# Substitutions in a minibinder against a sigma-70 region 2 domain protein

The surface covered by the binder is built mostly from helices, with a few loop residues, and mixes nonpolar, polar and charged side chains. It belongs to an RNA polymerase sigma-70 region 2 domain-containing protein from Thermogemmatispora. All structures and binding outcomes here come from computation, and none has been measured.

Target sequence: MGSPHPLALNWEELYARLRRLVRRLIARYSVAAWRGQEEDLVEDIVQESVRRFIERQPRVERGEIEPVRSPEHLLFTIACNCCLDLYRRERRLIHTGGEYLPVLRGMEAGEATEQALERVYQQELFTIVAREVEHFPQGQRRALLIDLAELMSFDEEPTALQNAFLEQGIDLSHYRDWPEDRRQHEQRVALRNHAYRRLARLPSIRAYIAGHEH

Starting binder sequence: MIFLVLILFLFGNPSLDYEKALKKLEEYYKDEFKKYDDDYKKEIKKIFEEDKKKLKEYFENIKKK

Folding the sequences together gives this model.
């Protein structure tokens, strides 16, 4: 299974998704030197990420490196690495008298940094899911929301997934403990399964799945 | 495919445990069984067992952290 060529990608959509990801990363790092410059920095990181992604393509064509299964996932990974590189440069400049922030120490650990960046990527996927679910057929949407609420606690601060739905005007707590008999439950499971199949076909979900098939 | 969607939602719901996730997986494949004749039911059962194994491994790996 080969990767799509970069020129075949929907760059307008990818840029929009990439900007959202980078904006979230910059906000999470909370680097004081970046205050007041966030949008300029977002654009700089986005452009550098795209440049690194495109520059990789001739090496793939020459057989020097293997094609990726998910160009979107690779691009987002490059963006995370660009943010980390900029962060390390800022740390080096500040390090003469300052103490490390806890988040800075975690981002330098490699494996912990990769996990944190993966969580930011997953948070962006939750936002996309919530937006698309509003357009699902009403029966499938309701069945999915009831199923999700069954797995959740609403006694604590909202999770990232709960917040993604709230941003779309969907309060998952309204779907908890939905009354139903056995026949109604079987009908809901069938509709929920259709909703899960629809989610699996979303381009961003397919890209995420393709990046994890190994 | 359904396994990976479930994993995505597990990241969004820290209260979800293995038993609840397994129940959701069982419900999905029970409905899939109804749709297919006997020849395909054997294949669906194989896929279900593979997904159960992956789910168990996933929860074992997160306990190491």
């Amino acid at each position: 299974m080969g990767s799509p060529h970069p020129l075949a990608l929907n760059w307008e959509e990818l840029y929009a998704r990439l900007r959202r990801l980078v904006r979230r990363l910059i906000a999470r790092y909370s680097v004081a030197a970046w205050r007041g410059q966030e949008e300029d920095l977002v654009e700089d990181i986005v452009q550098e990420s795209v440049r690194r992604f495109i520059e990789r393509q001739p090496r793939v064509e020459r057989g020097e490196i293997e094609p990726v299964r998910s160009p979107e996932h690779l691009l987002f990974t490059i963006a995370c690495n660009c943010c980390l590189d900029l962060y390390r440069r800022e740390r080096r400049l500040i390090h003469t008298g300052g103490e490390y922030l806890p988040v800075l120490r975690g981002m330098e650990a490699g494996e912990a940094t990769e996990q944190a960046l993966e969580r930011v990527y997953q948070q962006e996927l939750f936002t996309i899911v919530a937006r698309e679910v509003e357009h699902f057929p009403q029966g499938q949407r309701r069945a999915l929301l009831i199923d999700l609420a069954e797995l959740m606690s609403f006694d604590e601060e909202p999770t990232a997934l709960q917040n993604a739905f709230l941003e779309q005007g969907i309060d998952l707590s309204h779907y908890r403990d939905w009354p139903e008999d056995r026949r109604q439950h079987e009908q809901r499971v069938a509709l929920r399964n259709h909703a899960y199949r629809r989610l699996a076909r979303l381009p961003s979900i397919r890209a995420y799945i393709a990046g994890h098939e190994h | 495919m359904i396994f990976l969607v479930l994993i995505l939602f597990l990241f969004g719901n820290p209260s979800l445990d293995y038993e609840k996730a397994l129940k959701k997986l069982e419900e999905y494949y029970k409905d899939e069984f109804k749709k297919y004749d006997d020849d395909y039911k054997k294949e669906i059962k194989k896929i279900f067992e593979e997904d159960k194994k992956k789910l168990k491994e996933y929860f074992e790996n997160i306990k190491k952290k």

The binder has 65 residues in three helices, and the starting design cannot be placed on the target with confidence. Each new design is made from, and compared with, the template: the best design so far. Substitutions are always in the binder.

## The first helix and its neighbours

How does F11→N/E27→Y affect binding to the target?

Result: Predicted binding suffers. The first helix trades an aromatic ring for a small amide, and the second trades an acid for a ring. Neither this design nor the template has a reliable placement, so contacts cannot explain the difference.

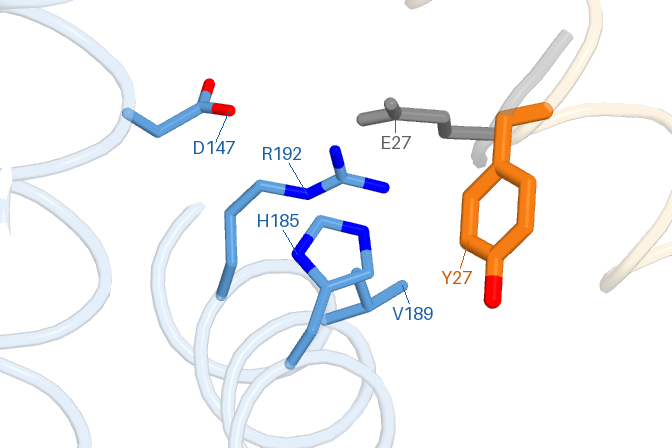
E27→Y near target D147, H185, V189 and R192, with the old side chain gray, the new one orange and target residues blue. Only one of the repeated predictions is pictured each time, with dashes for its possible hydrogen bonds; only those that persist from model to model count as bonds in the text.

Is F9→L/E27→H a gain or a loss for binding?

Result: Seemingly a loss, by prediction. Position 9 stays hydrophobic but becomes smaller, while position 27 again gives up its negative charge. The binding mode remains unresolved, and the template stands.

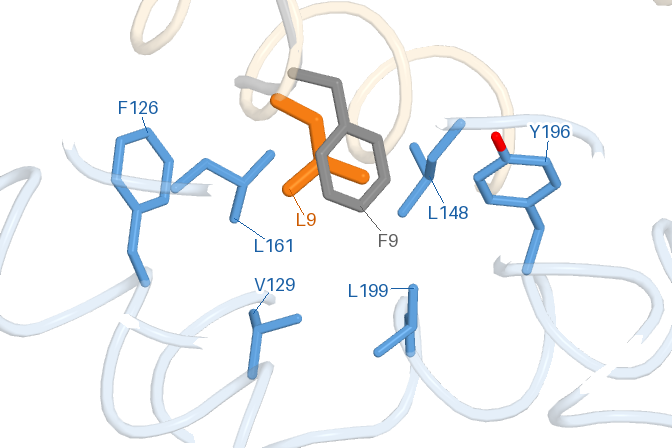
F9→L among target F126, L148, L161 and Y196.

What does L6→V/L8→F/E27→M do to recognition of the target?

Result: Recognition is predicted to suffer. Valine is less suited to a helix than leucine, phenylalanine needs more room, and methionine removes a charge. Any of these might matter, but there are no dependable contacts to decide among them.

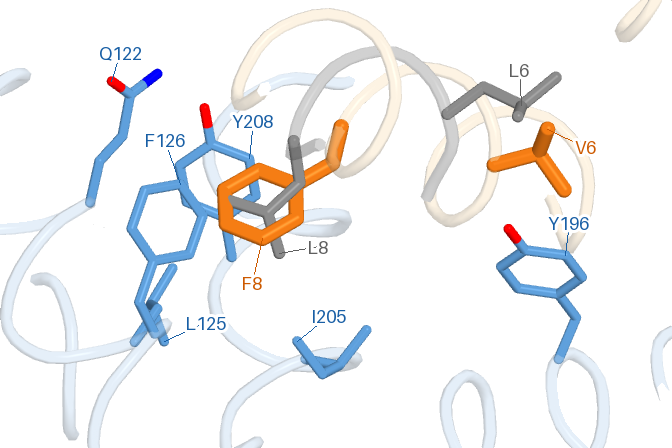
L8→F and L6→V with target L125, F126, Y196 and Y208.

Does F9→P/E32→Q weaken the interaction?

Result: Yes, the modelled interaction weakens. Proline cannot donate a backbone hydrogen bond and may disturb the first helix, while glutamine neutralises an acid in the second. The binder's position is still uncertain, so these are only chemical inferences.

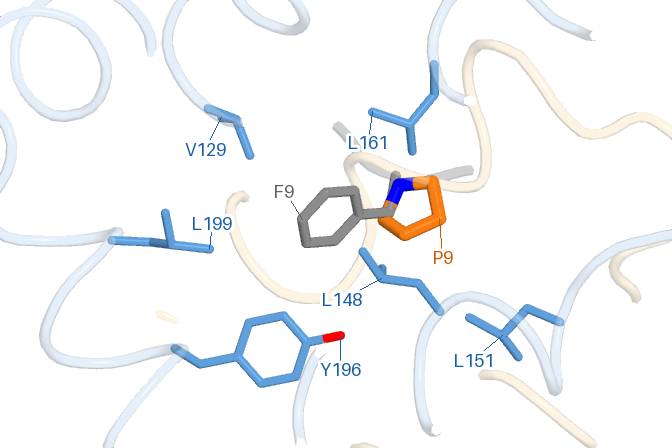
F9→P near target L148, L151, L161 and Y196.

What is the effect of F11→Y/L22→V/E32→I/E43→V on binding?

Result: Binding is expected to suffer. Position 11 gains a hydroxyl, and the second and third helices receive β-branched side chains, which can strain helical geometry. No trustworthy complex emerges to show which change matters.

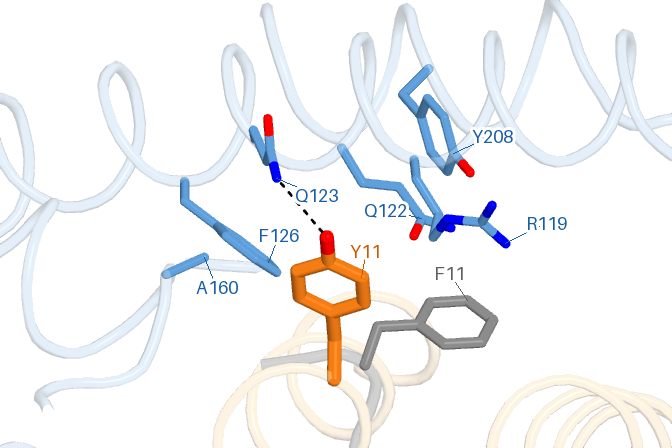
F11→Y beside target Q122, Q123, F126 and Y208.

Does binding gain or lose with M1→E/F11→S/N13→F/K24→Q?

Result: It loses, in the prediction. The N-terminus and position 11 become more polar, loop position 13 becomes aromatic, and the second helix loses a positive charge. Without a settled pose, the cause remains open.

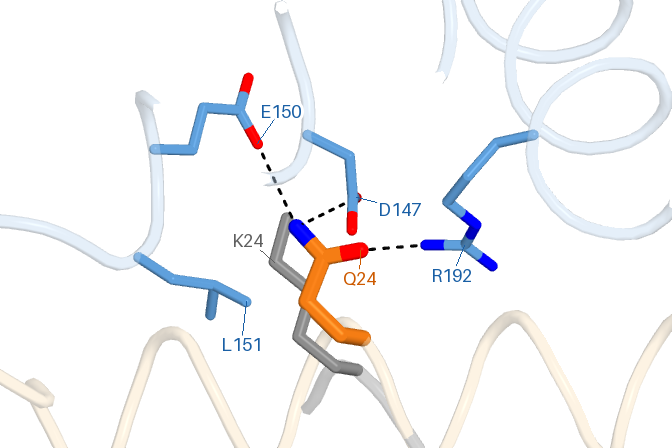
K24→Q facing target D147, E150, L151 and R192.

How well is the target recognised after G12→Y/K24→Y/E27→M/Y28→L?

Result: Computed recognition suffers. A large ring replaces glycine at the end of the first helix, and the second helix loses charges of both signs along with the tyrosine at 28. Again, no reliable interface is available to interpret.

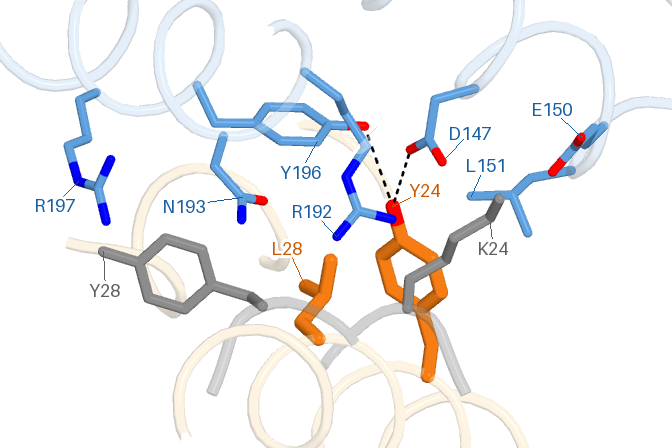
K24→Y and Y28→L with target D147, E150, N193 and Y196.

Is the interaction weakened by L6→M/L8→P?

Result: Yes, it is predicted to weaken. Methionine is a mild replacement for leucine, whereas proline could kink the first helix, although the two are not tested apart. The placement stays doubtful, and the starting design remains the template.

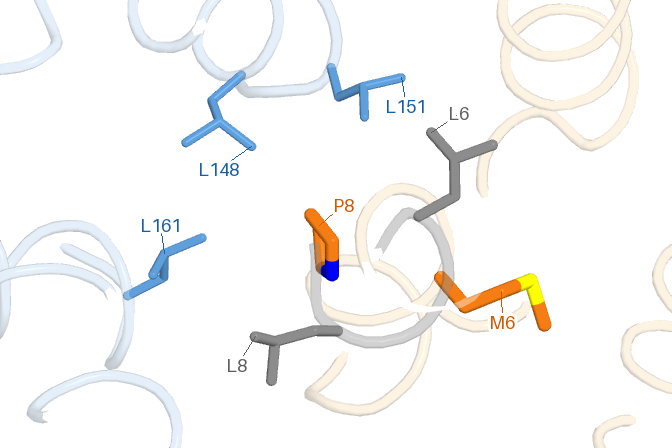
L8→P and L6→M, with the old binder overlaid on the new pose, near target L148, L151 and L161.

## The second helix and the flanks of the first

How does L4→I/D31→Y affect binding?

Result: Predicted binding improves. The binder now takes a definite position, with I4 against target Y208 and I209, and Y31 in the second helix against target A190.

Isoleucine keeps position 4 hydrophobic but changes its shape, and tyrosine offers a broad packing surface that aspartate lacks. Nonpolar contacts from both helices plausibly help fix the orientation, though neither substitution can take sole credit. This design becomes the template.

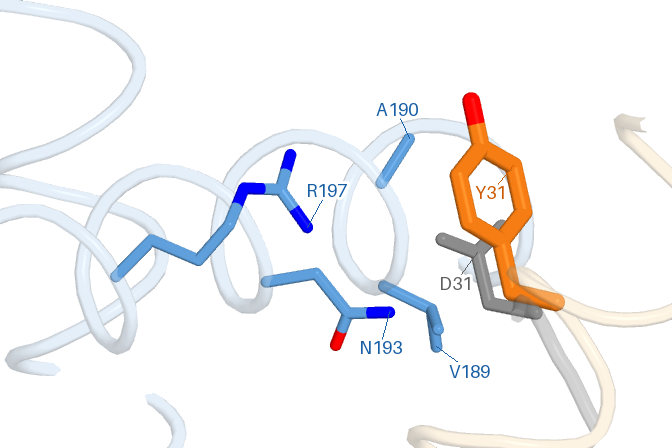
D31→Y beside target V189, A190, N193 and R197.

Is E27→F/Y28→K a gain or a loss?

Result: The prediction points to a loss. In the template, E27 forms a salt bridge with target R192, hydrogen-bonds to H185 and rests on V189, despite lying near the like-charged D147. Binder Y28 lies against target N193 and Y196, with a backbone hydrogen bond to N193 and another hydrogen bond to R197.

Phenylalanine cannot keep the salt bridge, and lysine replaces a flat ring with a positive charge near target arginines. Either could explain why the pose becomes uncertain. The template is kept.

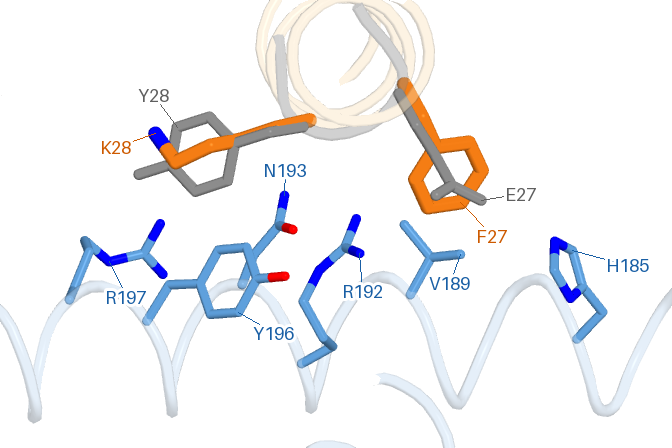
Y28→K and E27→F, overlaid on the template's pose, with target R192, N193, Y196 and R197.

What does F11→A/Y40→E do to recognition?

Result: Recognition is predicted to improve. F11 packs against target Q122 in the template, while A11 only grazes Q122 and F126. Position 40, in the third helix, has no lasting target contact in either form.

The contacts do not account for the gain. Alanine may suit position 11 because it is small, nonpolar and helix-favouring, a combination that asparagine, tyrosine and serine lack, but each was tried alongside other changes. Both substitutions are carried forward.

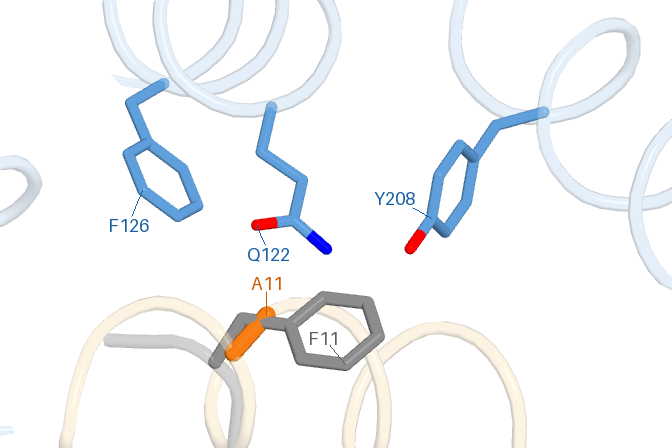
F11→A near target Q122, F126 and Y208.

Does I2→V/E32→R weaken the interaction?

Result: Yes, the predicted interaction is much weaker. In the template, I2 touches target Y196, and E32 makes a hydrogen bond to target N193 and a salt bridge with R197. The new design has no dependable placement.

Valine only trims position 2, whereas arginine at 32 would turn attraction to R197 into repulsion. The charge reversal is the likelier cause, and the earlier glutamine and isoleucine designs also lack this acid. The template is unchanged.

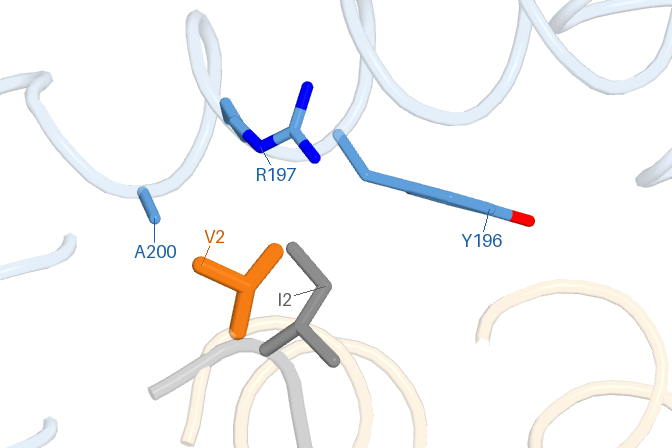
I2→V near target Y196, R197 and A200.

## Along the first helix and the adjoining loops

What is the effect of F3→E/G12→A/Y36→R/N61→K on binding?

Result: Modelled binding improves. The pose shifts, and A12 packs on target L151 and M152, where G12 had a backbone hydrogen bond to T159. A methyl group seems to suit this nonpolar patch, while the earlier tyrosine may be too large. F3 only brushes target E213, but E3 rests against I209.

Binder I4 leaves target I209 and gains L125, A200 and I205. Binder I2 loses target Y196, and binder V5 loses target L199. Loop residue R36 comes near the like-charged target R197, a possible cost where Y36 had no steady contact, and position 61 stays out of the interface. The benefit may lie in the reseated first helix. All four substitutions enter the template.

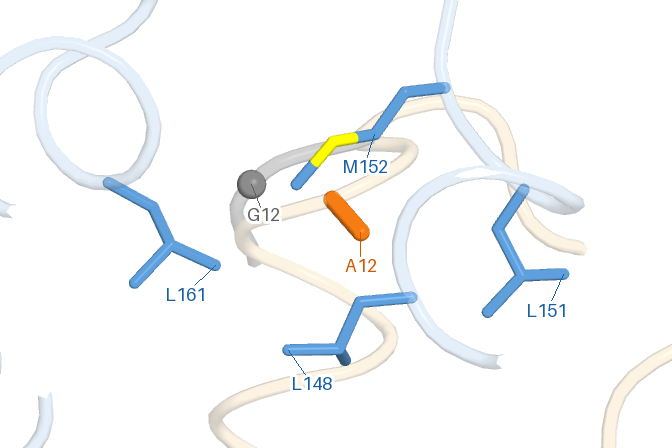
G12→A, with the old binder overlaid on the new pose, near target L148, L151, M152 and L161.

Does binding gain or lose with I2→G/F9→G/D38→E?

Result: It gains, according to the prediction. F9 packs against target L151 and Y196, whereas G9 scarcely reaches L151. Positions 2 and 38 make no persistent contact before or after.

Elsewhere, binder I4 gains target Y196, and binder I7 gains target Y208 and I209. Both give up target L125, and binder M1 leaves target A200. Removing the ring may let the helix settle differently. Smaller is not automatically better, however, since the leucine and proline designs at position 9 fare worse, albeit with other partners and on another template. This design becomes the template.

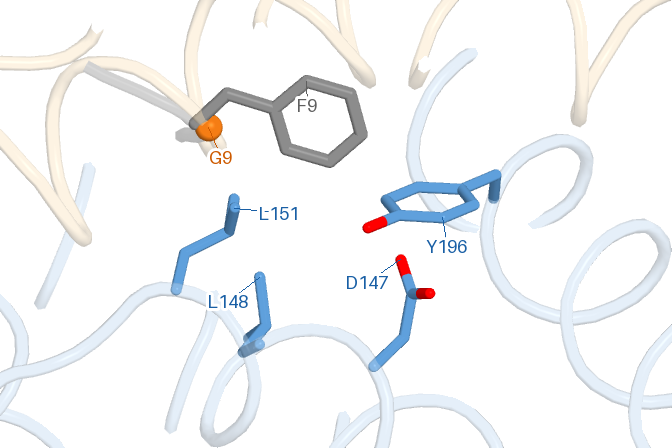
F9→G beside target D147, L148, L151 and Y196.

How well is the target recognised after I4→F/E27→Y/Y28→Q/E32→Y?

Result: Predicted recognition suffers badly. In the template, I4 nestles among target Y196, L199, A200 and I205, where phenylalanine may be too bulky. Binder E27 has a backbone hydrogen bond with target R192, binder Y28 lies on target N193 and Y196, and binder E32 engages target N193 and R197.

The substitutions remove the ring at 28 and the salt bridge at 32, and the binder can no longer be placed with confidence. Both helices are disturbed together, so no single change can be blamed. The template stands.

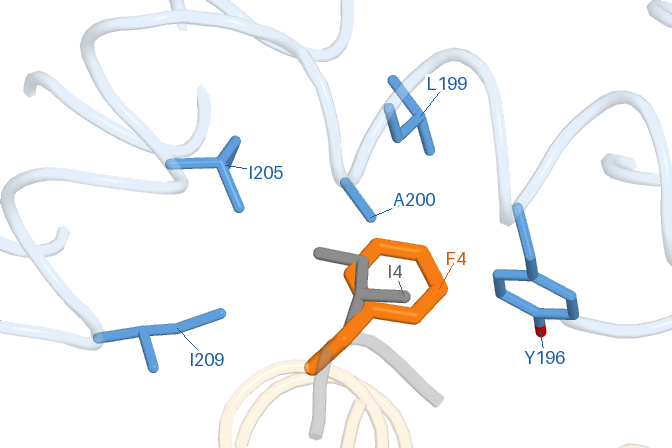
I4→F, overlaid on the template's pose, among target Y196, L199, A200 and I205.

Is the interaction weakened by D17→S/K30→E?

Result: No, it is predicted to tighten. Neither loop position 17 nor position 30 in the second helix contacts the target steadily, before or after. Binder L8, however, gains packing on target L161 and Y196. The effect is presumably indirect, perhaps through the binder's own conformation, and both substitutions are retained.

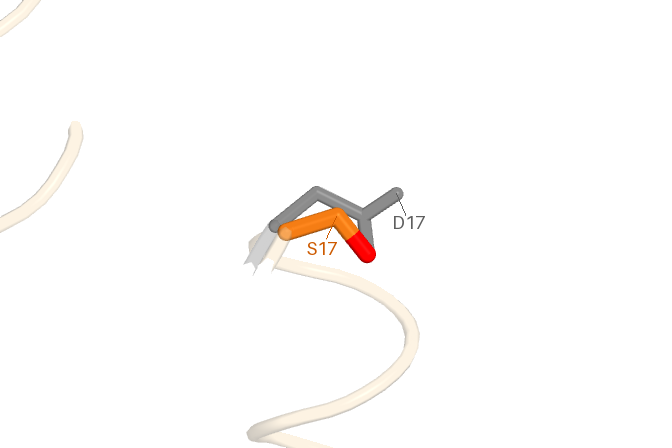
D17→S, with no target residue close enough to be drawn.

## What this target wants from a binder

The D17→S/K30→E design is the best overall. Its modelled interface is confident, and its predicted binding is far better than that of the starting design.

Final binder sequence: MGEIVLILGLAANPSLSYEKALKKLEEYYEYEFKKRDEDEKKEIKKIFEEDKKKLKEYFEKIKKK

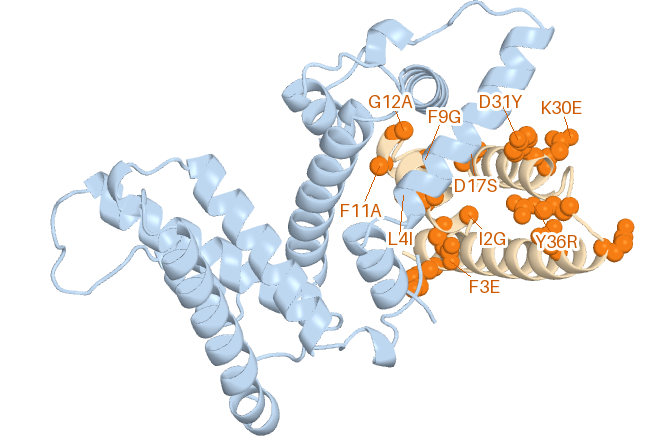
The whole final complex, with the target pale blue, the binder pale orange and side chains that differ from the start as orange spheres.

The predictions favor aliphatic side chains along the first helix. Binder I4 sits among target Y196, L199, A200 and I205, binder I7 meets target Y208 and I209, and binder V5 and L8 share target Y196, with L8 also reaching L161. Small residues are favored further along: glycine at 9, alanine at 11 against target F126 and L161, and alanine at 12 against target L151 and M152. In the following loop, binder N13 hydrogen-bonds to the backbone of target L151.

On the second helix, the predictions favor tyrosines and complementary charges. Binder Y28 covers target N193 and Y196, and binder Y31 covers target V189, A190 and N193. Binder K24 pairs with target D147 and E150, binder E32 pairs with target R197, and binder E27 keeps a backbone hydrogen bond with target R192.

The predictions disfavor designs that replace K24, E27, Y28 or E32, put proline in the first helix, or add a ring at 4, 8 or 12. Like charges remain between binder E3 and target E213, and between binder R36 and target R197, and these appear tolerated. Because every design combines substitutions, the overall pattern is better supported than any single-position preference.